# Fitting a nanobody to a DUF4440 protein, swap by swap

The surface in question combines strands, helices and loops, with oily side chains lying among polar groups and exposed backbone. It belongs to a DUF4440 domain-containing protein from a Candidatus Melainabacteria bacterium. All structures and binding effects here are computed predictions, not laboratory measurements.

Target sequence: MDTTTVQYEIQVLEDKLVEAELRPDPNFFQTYLDDNAIMVNEGNAAMMKDKVVAAHQPGAGPKFTRVEMFDMQIIDHGTAAVVVCNGEYEMPGKTHKLKFTRTWVKKPEGWRIVSGTVA

Starting nanobody: QVQLQESGGGLVQAGGSLRLSCAASGRTSSIYAVGWFRQAPGKEREFVATVWLSIDYTVYADFVKGRFTLSRDNAKNMVYLQMNSLKPEDTAVYYCGAAGFQWLSVTEGFMDYWGQGTQVTVSS

Backbone model:
């Protein structure tokens, strides 16, 4: 089955996101989150861009020894794409499993994440 | 809404122990992490220890690892900080904070709810 151009471009960015989660690299999130991006989980809590970037500063959380995304679906909507995947974050003595959605929108400056969920 | 109330602070001699308690009430099912922070006069609030409840994972600041132990009683919505081998530099107001977002961060900016604080004073 052929991969669309959008799916290929988003896969490349999603691979970079995995590296940015692992290092961590706040600069990826500073660049690729839209200024109005919002992340939500179950319940009422929400995170805006500044908190997401802060969460990826070195020392802002546990040191991860492995980060993987799998079962990824990238749904091509032309100038937008929706990603659904599972994530696995390993830290000493523990593995944390999460489910994500992310919505990417193509802007004049390139693709930007505008929203996502974490479960 | 979530309300947090700390207790267990006080005056203790160096080398002594204290156990701090954080009682949570209200919409406690929306809490994904509980952490302890401290603030000495003239200093910024600093991370001490945090537990992520759903995965039962605890992280300590480097300066307190080995002396402090975080534990919890889920049935009572209580989180405890057992502080042993206390030093005068541990003197501070200790705050508990709670996060309503499911992410692994120890920064104070991730805490959505705060208690009023409890004073810990360690004399030499």
């Amino acid at each position: 089955m052929d991969t669309t151009t959008v799916q290929y471009e988003i896969q490349v960015l999603e691979d970079k996101l995995v590296e940015a989660e692992l290092r961590p690299d706040p600069n990826f999130f500073q660049t690729y989150l839209d200024d109005n991006a919002i992340m939500v989980n179950e319940g009422n809590a929400a995170m805006m861009k500044d908190k997401v970037v802060a969460a990826h500063q070195p020392g802002a959380g546990p040191k991860f020894t492995r980060v993987e995304m799998f079962d990824m679906q990238i749904i091509d909507h032309g100038t937008a794409a929706v990603v659904v995947c599972n994530g696995e974050y390993e830290m000493p003595g523990k593995t944390h499993k999460l489910k994500f959605t992310r919505t990417w929108v193509k802007k004049p400056e390139g693709w930007r994440i505008v929203s996502g969920t974490v479960a | 809404q979530v309300q947090l109330q700390e207790s267990g602070g006080g005056l203790v001699q160096a080398g002594g122990s204290l156990r701090l308690s954080c009682a949570a009430s209200g919409r406690t099912s929306s809490i994904y992490a509980v952490g302890w922070f401290r603030q000495a006069p003239g200093k910024e609030r600093e991370f001490v220890a945090t537990v992520w409840l759903s995965i039962d994972y605890t992280v300590y600041a480097d300066f307190v690892k080995g002396r402090f132990t975080l534990s919890r009683d889920n049935a009572k919505n209580m989180v405890y900080l057992q502080m042993n081998s206390l030093k005068p530099e541990d003197t501070a107001v200790y705050y508990c904070g709670a996060a309503g977002f499911q992410w692994l961060s120890v920064t104070e900016g991730f805490m959505d709810y705060w208690g009023q604080g409890t004073q810990v004073t360690v004399s030499s």

Numbering runs sequentially along each chain, with no antibody scheme. Every swap is in one of the nanobody's binding loops, CDR1, CDR2 or CDR3. Each candidate is built on and compared with the current lead, initially the starting nanobody, which has no reliably modelled placement on the target.

## 1. What do S105D, V106T and D112N do in CDR3?

The candidate ranks lower. These swaps move a negative charge along the loop and add a hydroxyl at 106, but neither version docks convincingly, so contacts cannot explain the result.

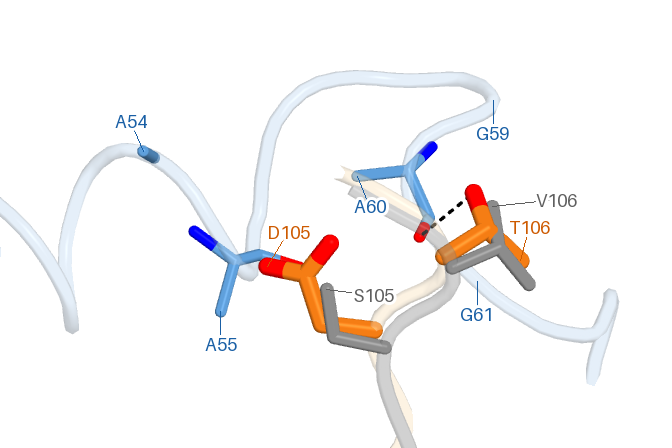
V106T and S105D near target A55 and G59 to G61, with old side chains gray, new ones orange and target residues blue. Here and below, any dashes link polar atoms that lie close in one sampled model; the text follows the consensus of the predictions, so the two can differ.

## 2. How do I55V, V106T and F110P fare?

Predicted affinity falls. CDR2 gets a smaller side chain, while CDR3 gains a hydroxyl and trades an aromatic ring for rigid proline. The binding position remains unresolved.

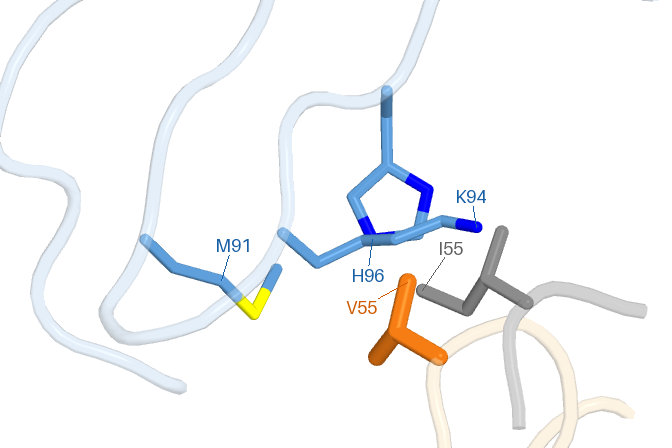
I55V beside target M91, K94 and H96.

## 3. What about Y32L, Y57L and G100K?

This combination ranks lower. Leucines replace tyrosines in CDR1 and CDR2, and CDR3 gains a positive charge, with no dependable interface to interpret.

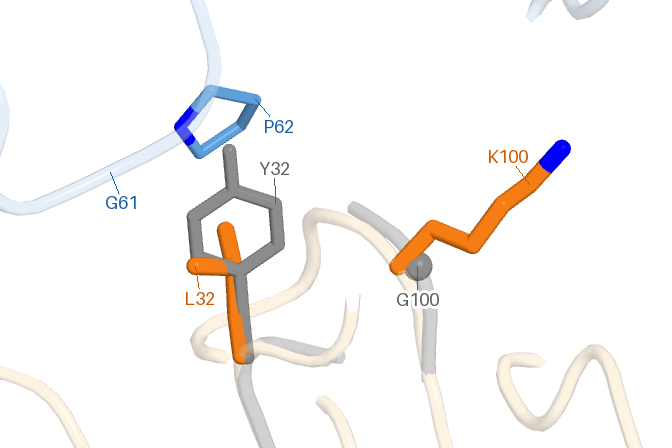
Y32L and G100K, superimposed near target G61 and P62.

## 4. What follows from F101W, Q102P and L104F?

Predicted affinity decreases. CDR3 acquires larger rings and a proline that restricts its backbone, yet finds no clear site. The starting nanobody remains the current lead.

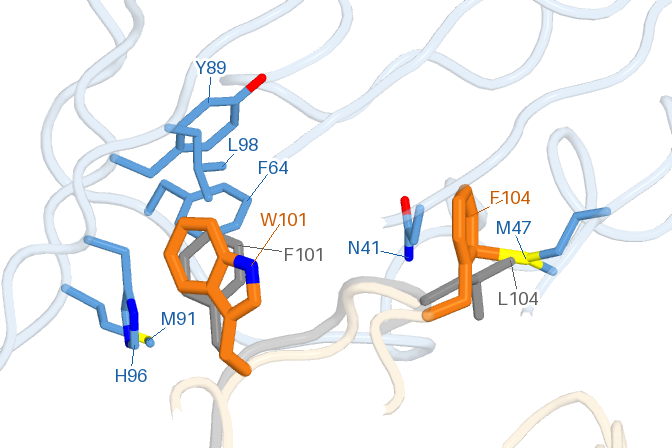
F101W and L104F, superimposed among target N41, M47, F64, M91 and H96.

## 5. Where do G100I, L104F and V106T take CDR3?

Predicted affinity rises sharply, and a well-defined complex appears. Binder I100 rests against target A45. The F104 ring sits among target P62, F64, M91 and H96, a largely nonpolar patch suited to an aromatic. Binder T106 hydrogen bonds to the backbone of the target's G59, A60 and G61 loop, something valine's side chain cannot do.

L104F and V106T both appeared in lower-ranked candidates, so context seems to matter. All three swaps enter the current lead, with no single one proven responsible.

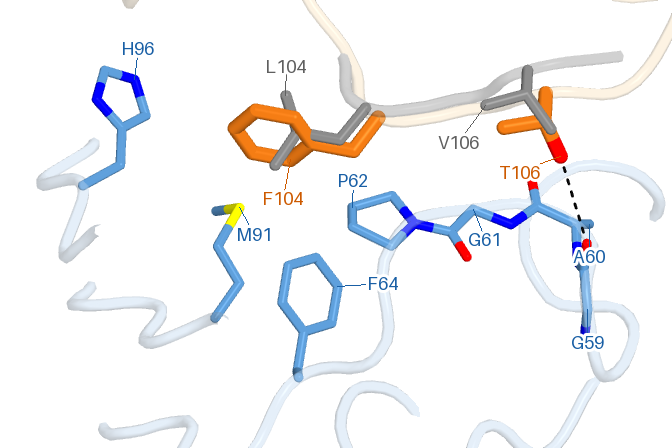
L104F and V106T with target G59 to P62, F64, M91 and H96.

## 6. How does the design respond to I55Y, Y57F and F110Y?

It ranks far lower and loses its defined placement. In the current lead's CDR2, I55 touches target H96 and its backbone hydrogen bonds to K94. Binder Y57 lies against target M91 and K94 and hydrogen bonds to the P92 backbone, while F110 meets target M47. Crowding at 55 or losing the hydroxyl at 57 could contribute, as could the added hydroxyl at 110.

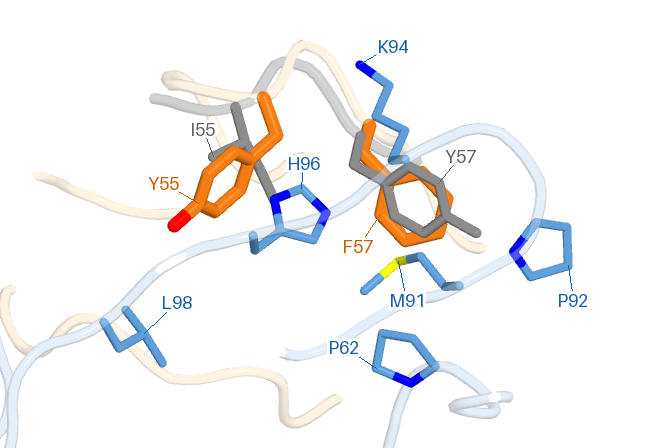
I55Y and Y57F near target M91, P92, K94 and H96.

## 7. What happens with Y32F, V59A and T106A?

Predicted affinity holds about level, and the current lead stays. Binder F32 meets target N44, where tyrosine only grazed E42, and shortening binder V59 loosens its contact with target P62. Binder A106 still touches target A60 but loses threonine's hydrogen bonds.

Either those bonds are dispensable or new contacts compensate: binder F47, W52 and Y57 now meet target A60, G61 and P62, respectively.

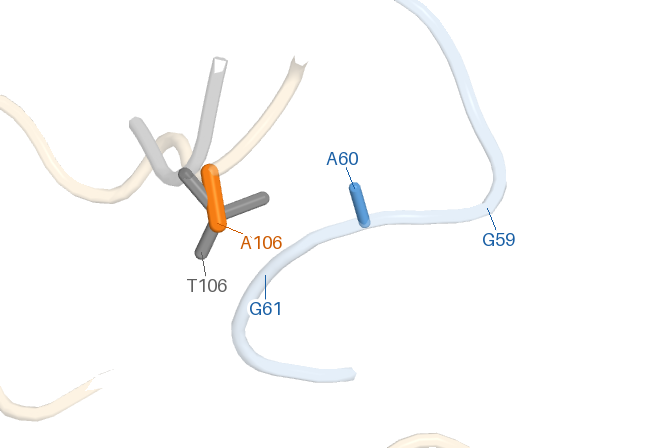
T106A beside target G59, A60 and G61.

## 8. What comes of Y32F, S54K and F110W?

Predicted affinity increases greatly. Neither F32 nor K54 holds a steady target contact in this model. Binder F110 touched target M47, whereas W110 spreads across M39, M48, K51, V52 and A55. Its broad ring suits these nonpolar side chains and the hydrocarbon stem of the lysine. Binder I100 also gains a backbone hydrogen bond to target N41.

Tryptophan is the likeliest contributor, although it is not tested alone. All three swaps carry forward.

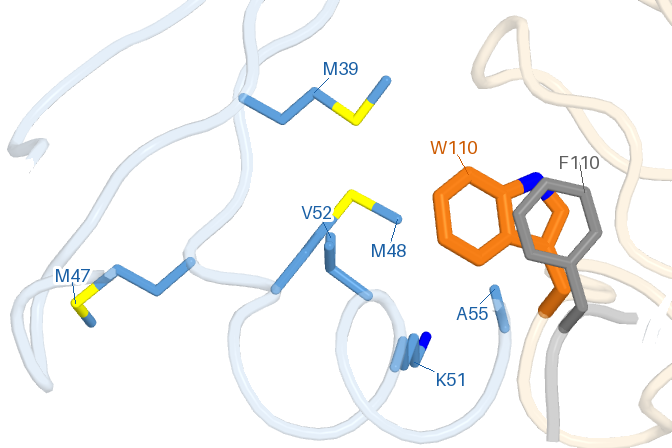
F110W among target M39, M47, M48, K51, V52 and A55.

## 9. How do V59R, I100V and F101W work out?

Predicted affinity falls steeply, leaving no trustworthy complex. In the current lead, binder F101 nestles among target M39, N41, N44, A45, A46 and M48, where tryptophan may be too bulky. The candidate also trims I100, next to target N44, and puts a long, charged arginine where valine skimmed target P62.

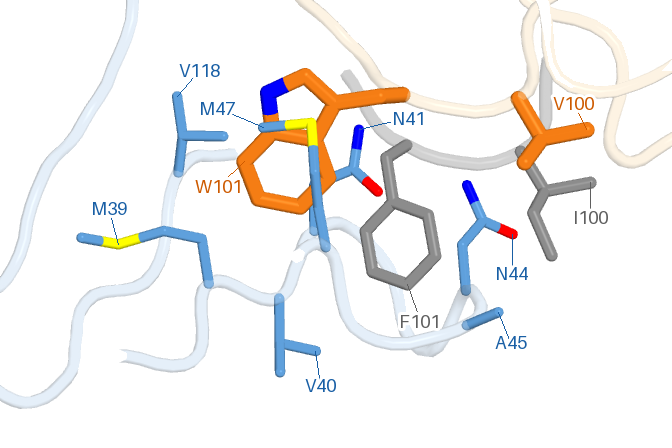
F101W and I100V near target M39, N41, N44 and A45.

## 10. What is the effect of I55V, Q102F and D112N?

The candidate ranks higher. Binder Q102 touched target V118, and F102 reaches both V118 and L98, nonpolar partners that plausibly prefer a ring to an amide. Neighboring binder W103 gains contacts with the same pair.

Binder V55 preserves isoleucine's contacts with target K94 and H96. D112N gives up a salt bridge to target K51, which therefore looks nonessential here. Together, the swaps make the new current lead.

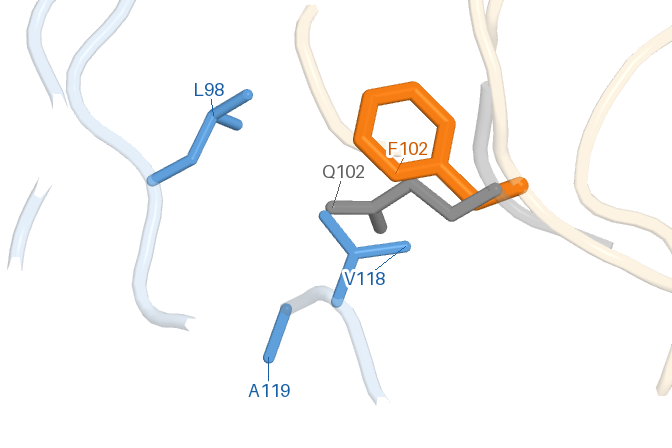
Q102F beside target L98, V118 and A119.

## 11. What do R27F, F104Y and S105R bring?

Predicted affinity decreases sharply, and the nanobody shifts. Binder R105 reaches further than serine, hydrogen bonding to the backbone of target Q57 and G59. However, Y104 loses phenylalanine's contact with target H96, and F27 in CDR1 loses arginine's faint touch on target G43 and N44. Binder I100 also loses its bond to target N41. New hydrogen bonds apparently cannot offset the disturbed fit.

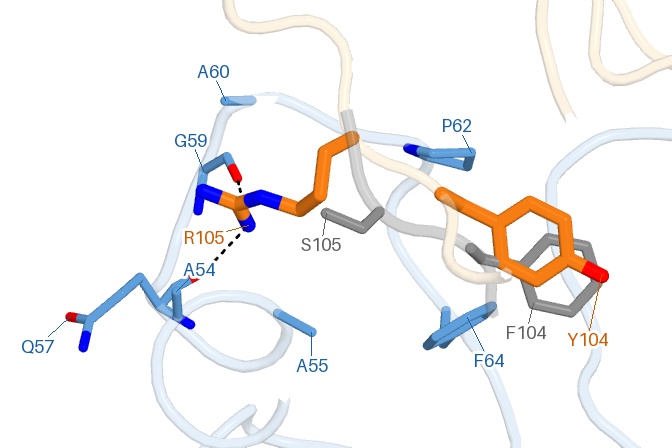
F104Y and S105R near target A55, Q57, G59, P62 and F64.

## 12. Where do V59S, F101E and F102L leave the design?

It ranks much lower, with its placement uncertain. Glutamate replaces the F101 ring beside target M39 and M48, where burying a charge would probably be costly. The other swaps reduce the nonpolar surface available to target P62, L98 and V118.

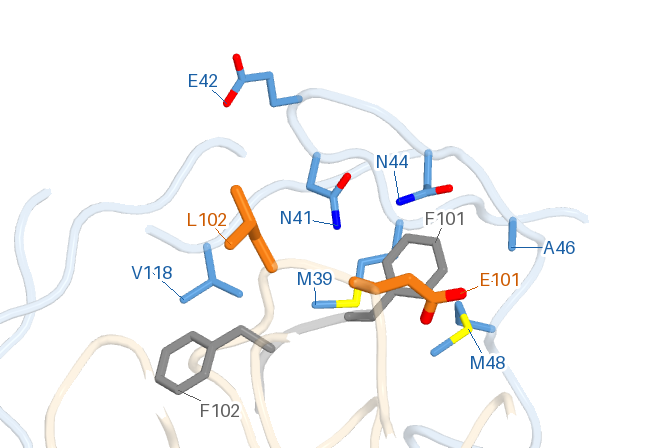
F101E and F102L, overlaid near target M39, N41, M48 and V118.

## 13. How about R27L, I100L and F104Y?

Predicted affinity falls a long way, and no convincing complex forms. Leucine removes the charge at 27 and changes the branching at 100, whose backbone bonded to target N41. F104Y features in a second large loss, hinting that a hydroxyl is unwelcome near target F64 and M91, though it never appears alone.

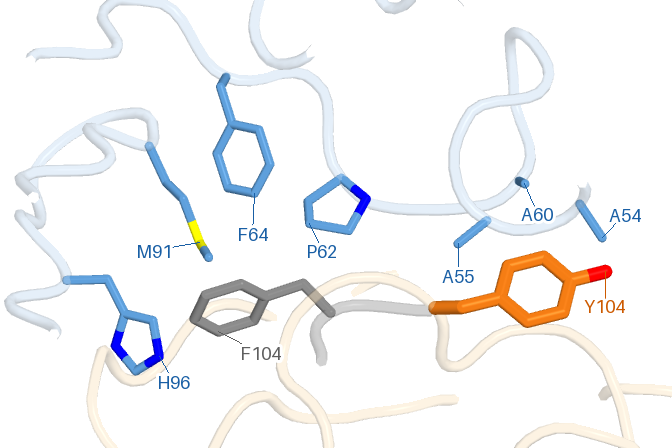
F104Y among target P62, F64, M91 and H96.

## 14. What changes with R27T, W52M and K54Y?

The candidate ranks far lower and docks differently. In the current lead, binder W52 rests on target P62 and K54 on A119. Now M52 meets target A45, Y54 lies against target A46, M47, M48 and K51, and T27 makes no lasting contact. Losing the tryptophan may release CDR2, and tyrosine's new contacts belong to a less favored arrangement.

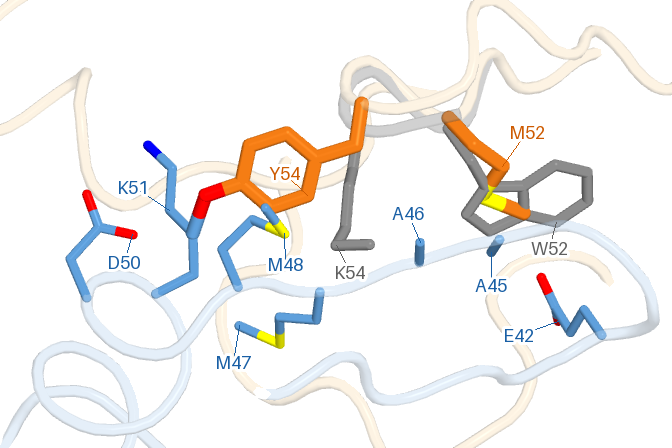
K54Y and W52M, superimposed near target A45 to M48 and K51.

## 15. What results from K54S, F101S and T107S?

Predicted affinity decreases heavily, and the docking becomes unreliable. Serine at 101 would leave the space beside target M39 and M48 largely empty. The other serines shorten side chains that touched target A119 and A60, so the loss may be shared.

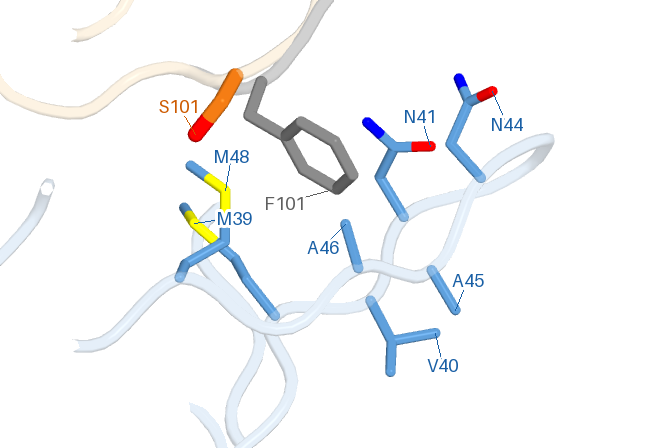
F101S, overlaid near target M39, N41, A46 and M48.

## 16. How do F32G, K54D and Y57S perform?

This candidate ranks much lower and has no settled position. Serine cannot match binder Y57's reach across target M91, K94 and H96 to the P92 backbone, which may explain part of the drop. The charge beside target A119 also reverses, and glycine may loosen CDR1.

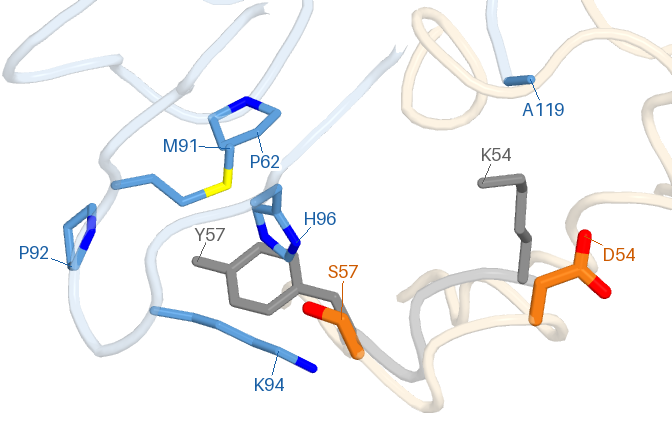
K54D and Y57S, overlaid near target M91, P92, K94, H96 and A119.

## 17. What do R27Y, F32T and D56E do to CDR1 and CDR2?

Predicted affinity falls sharply, with no credible placement. The original residues only brush the target: R27 at G43 and N44, F32 at N41, and D56 at K94. Such light contacts do not explain the loss, which might involve loop shape.

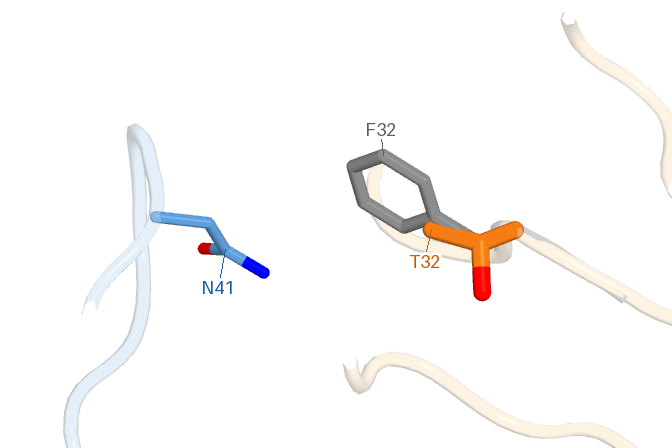
F32T, overlaid beside target N41.

## 18. What happens with Y57E, F104L and G109P?

The design ranks far lower, and its interface is no longer well defined. It gives up the binder rings at 57 and 104, both of which met target M91 and H96. Proline also lacks the backbone NH and flexibility of binder G109, whose backbone hydrogen bonded to target K51.

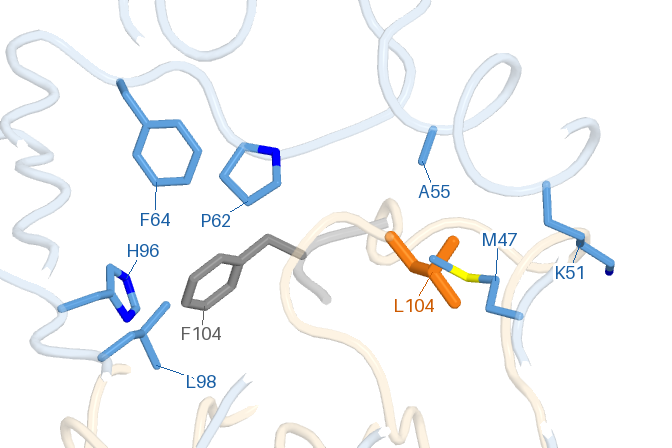
F104L near target P62, F64, H96 and L98.

## What does this target want from a binder?

Candidate 10 is the best overall, ranking far above the start with a confidently modelled interface. It carries Y32F, S54K, I55V, G100I, Q102F, L104F, V106T, F110W and D112N.

Final nanobody: QVQLQESGGGLVQAGGSLRLSCAASGRTSSIFAVGWFRQAPGKEREFVATVWLKVDYTVYADFVKGRFTLSRDNAKNMVYLQMNSLKPEDTAVYYCGAAIFFWFSTTEGWMNYWGQGTQVTVSS

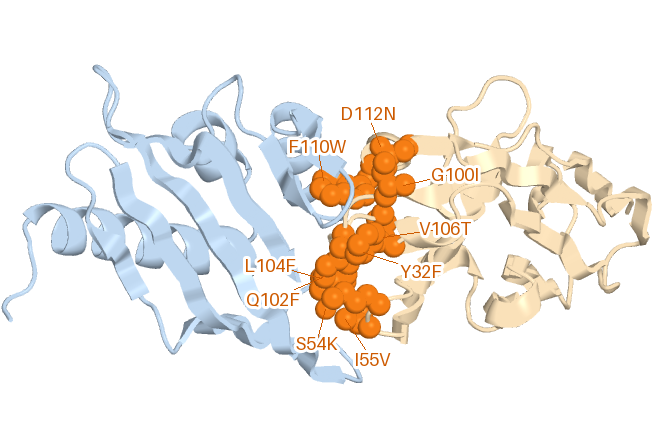
The final complex, with the target pale blue, the binder pale orange and side chains that differ from the start as orange spheres.

The predictions favor an aromatic-rich CDR3. Binder F101 covers the target's M39 to M48 region, F102 meets L98 and V118, and F104 fits among P62, F64, M91 and H96. Binder W110 spans target M39, M48 and the K51 to A55 helix. Binder W103, never swapped, touches target E21, F64, Y89, L98, F100 and V118.

Around this core, the models favor isoleucine at binder position 100 and glycine at 109, both bonding through their backbones. In CDR2, they favor tryptophan at 52 against target P62, a compact nonpolar residue at 55, and tyrosine at 57 reaching the target P92 backbone. The hydrogen bonds from binder T106 and the salt bridge from D112 appear negotiable.

Since swaps always come in groups, the cautions are inferences. The predictions weigh against larger, smaller or charged replacements for binder F101, tyrosine or leucine in place of F104, removing the rings at 52 or 57, and proline at 109.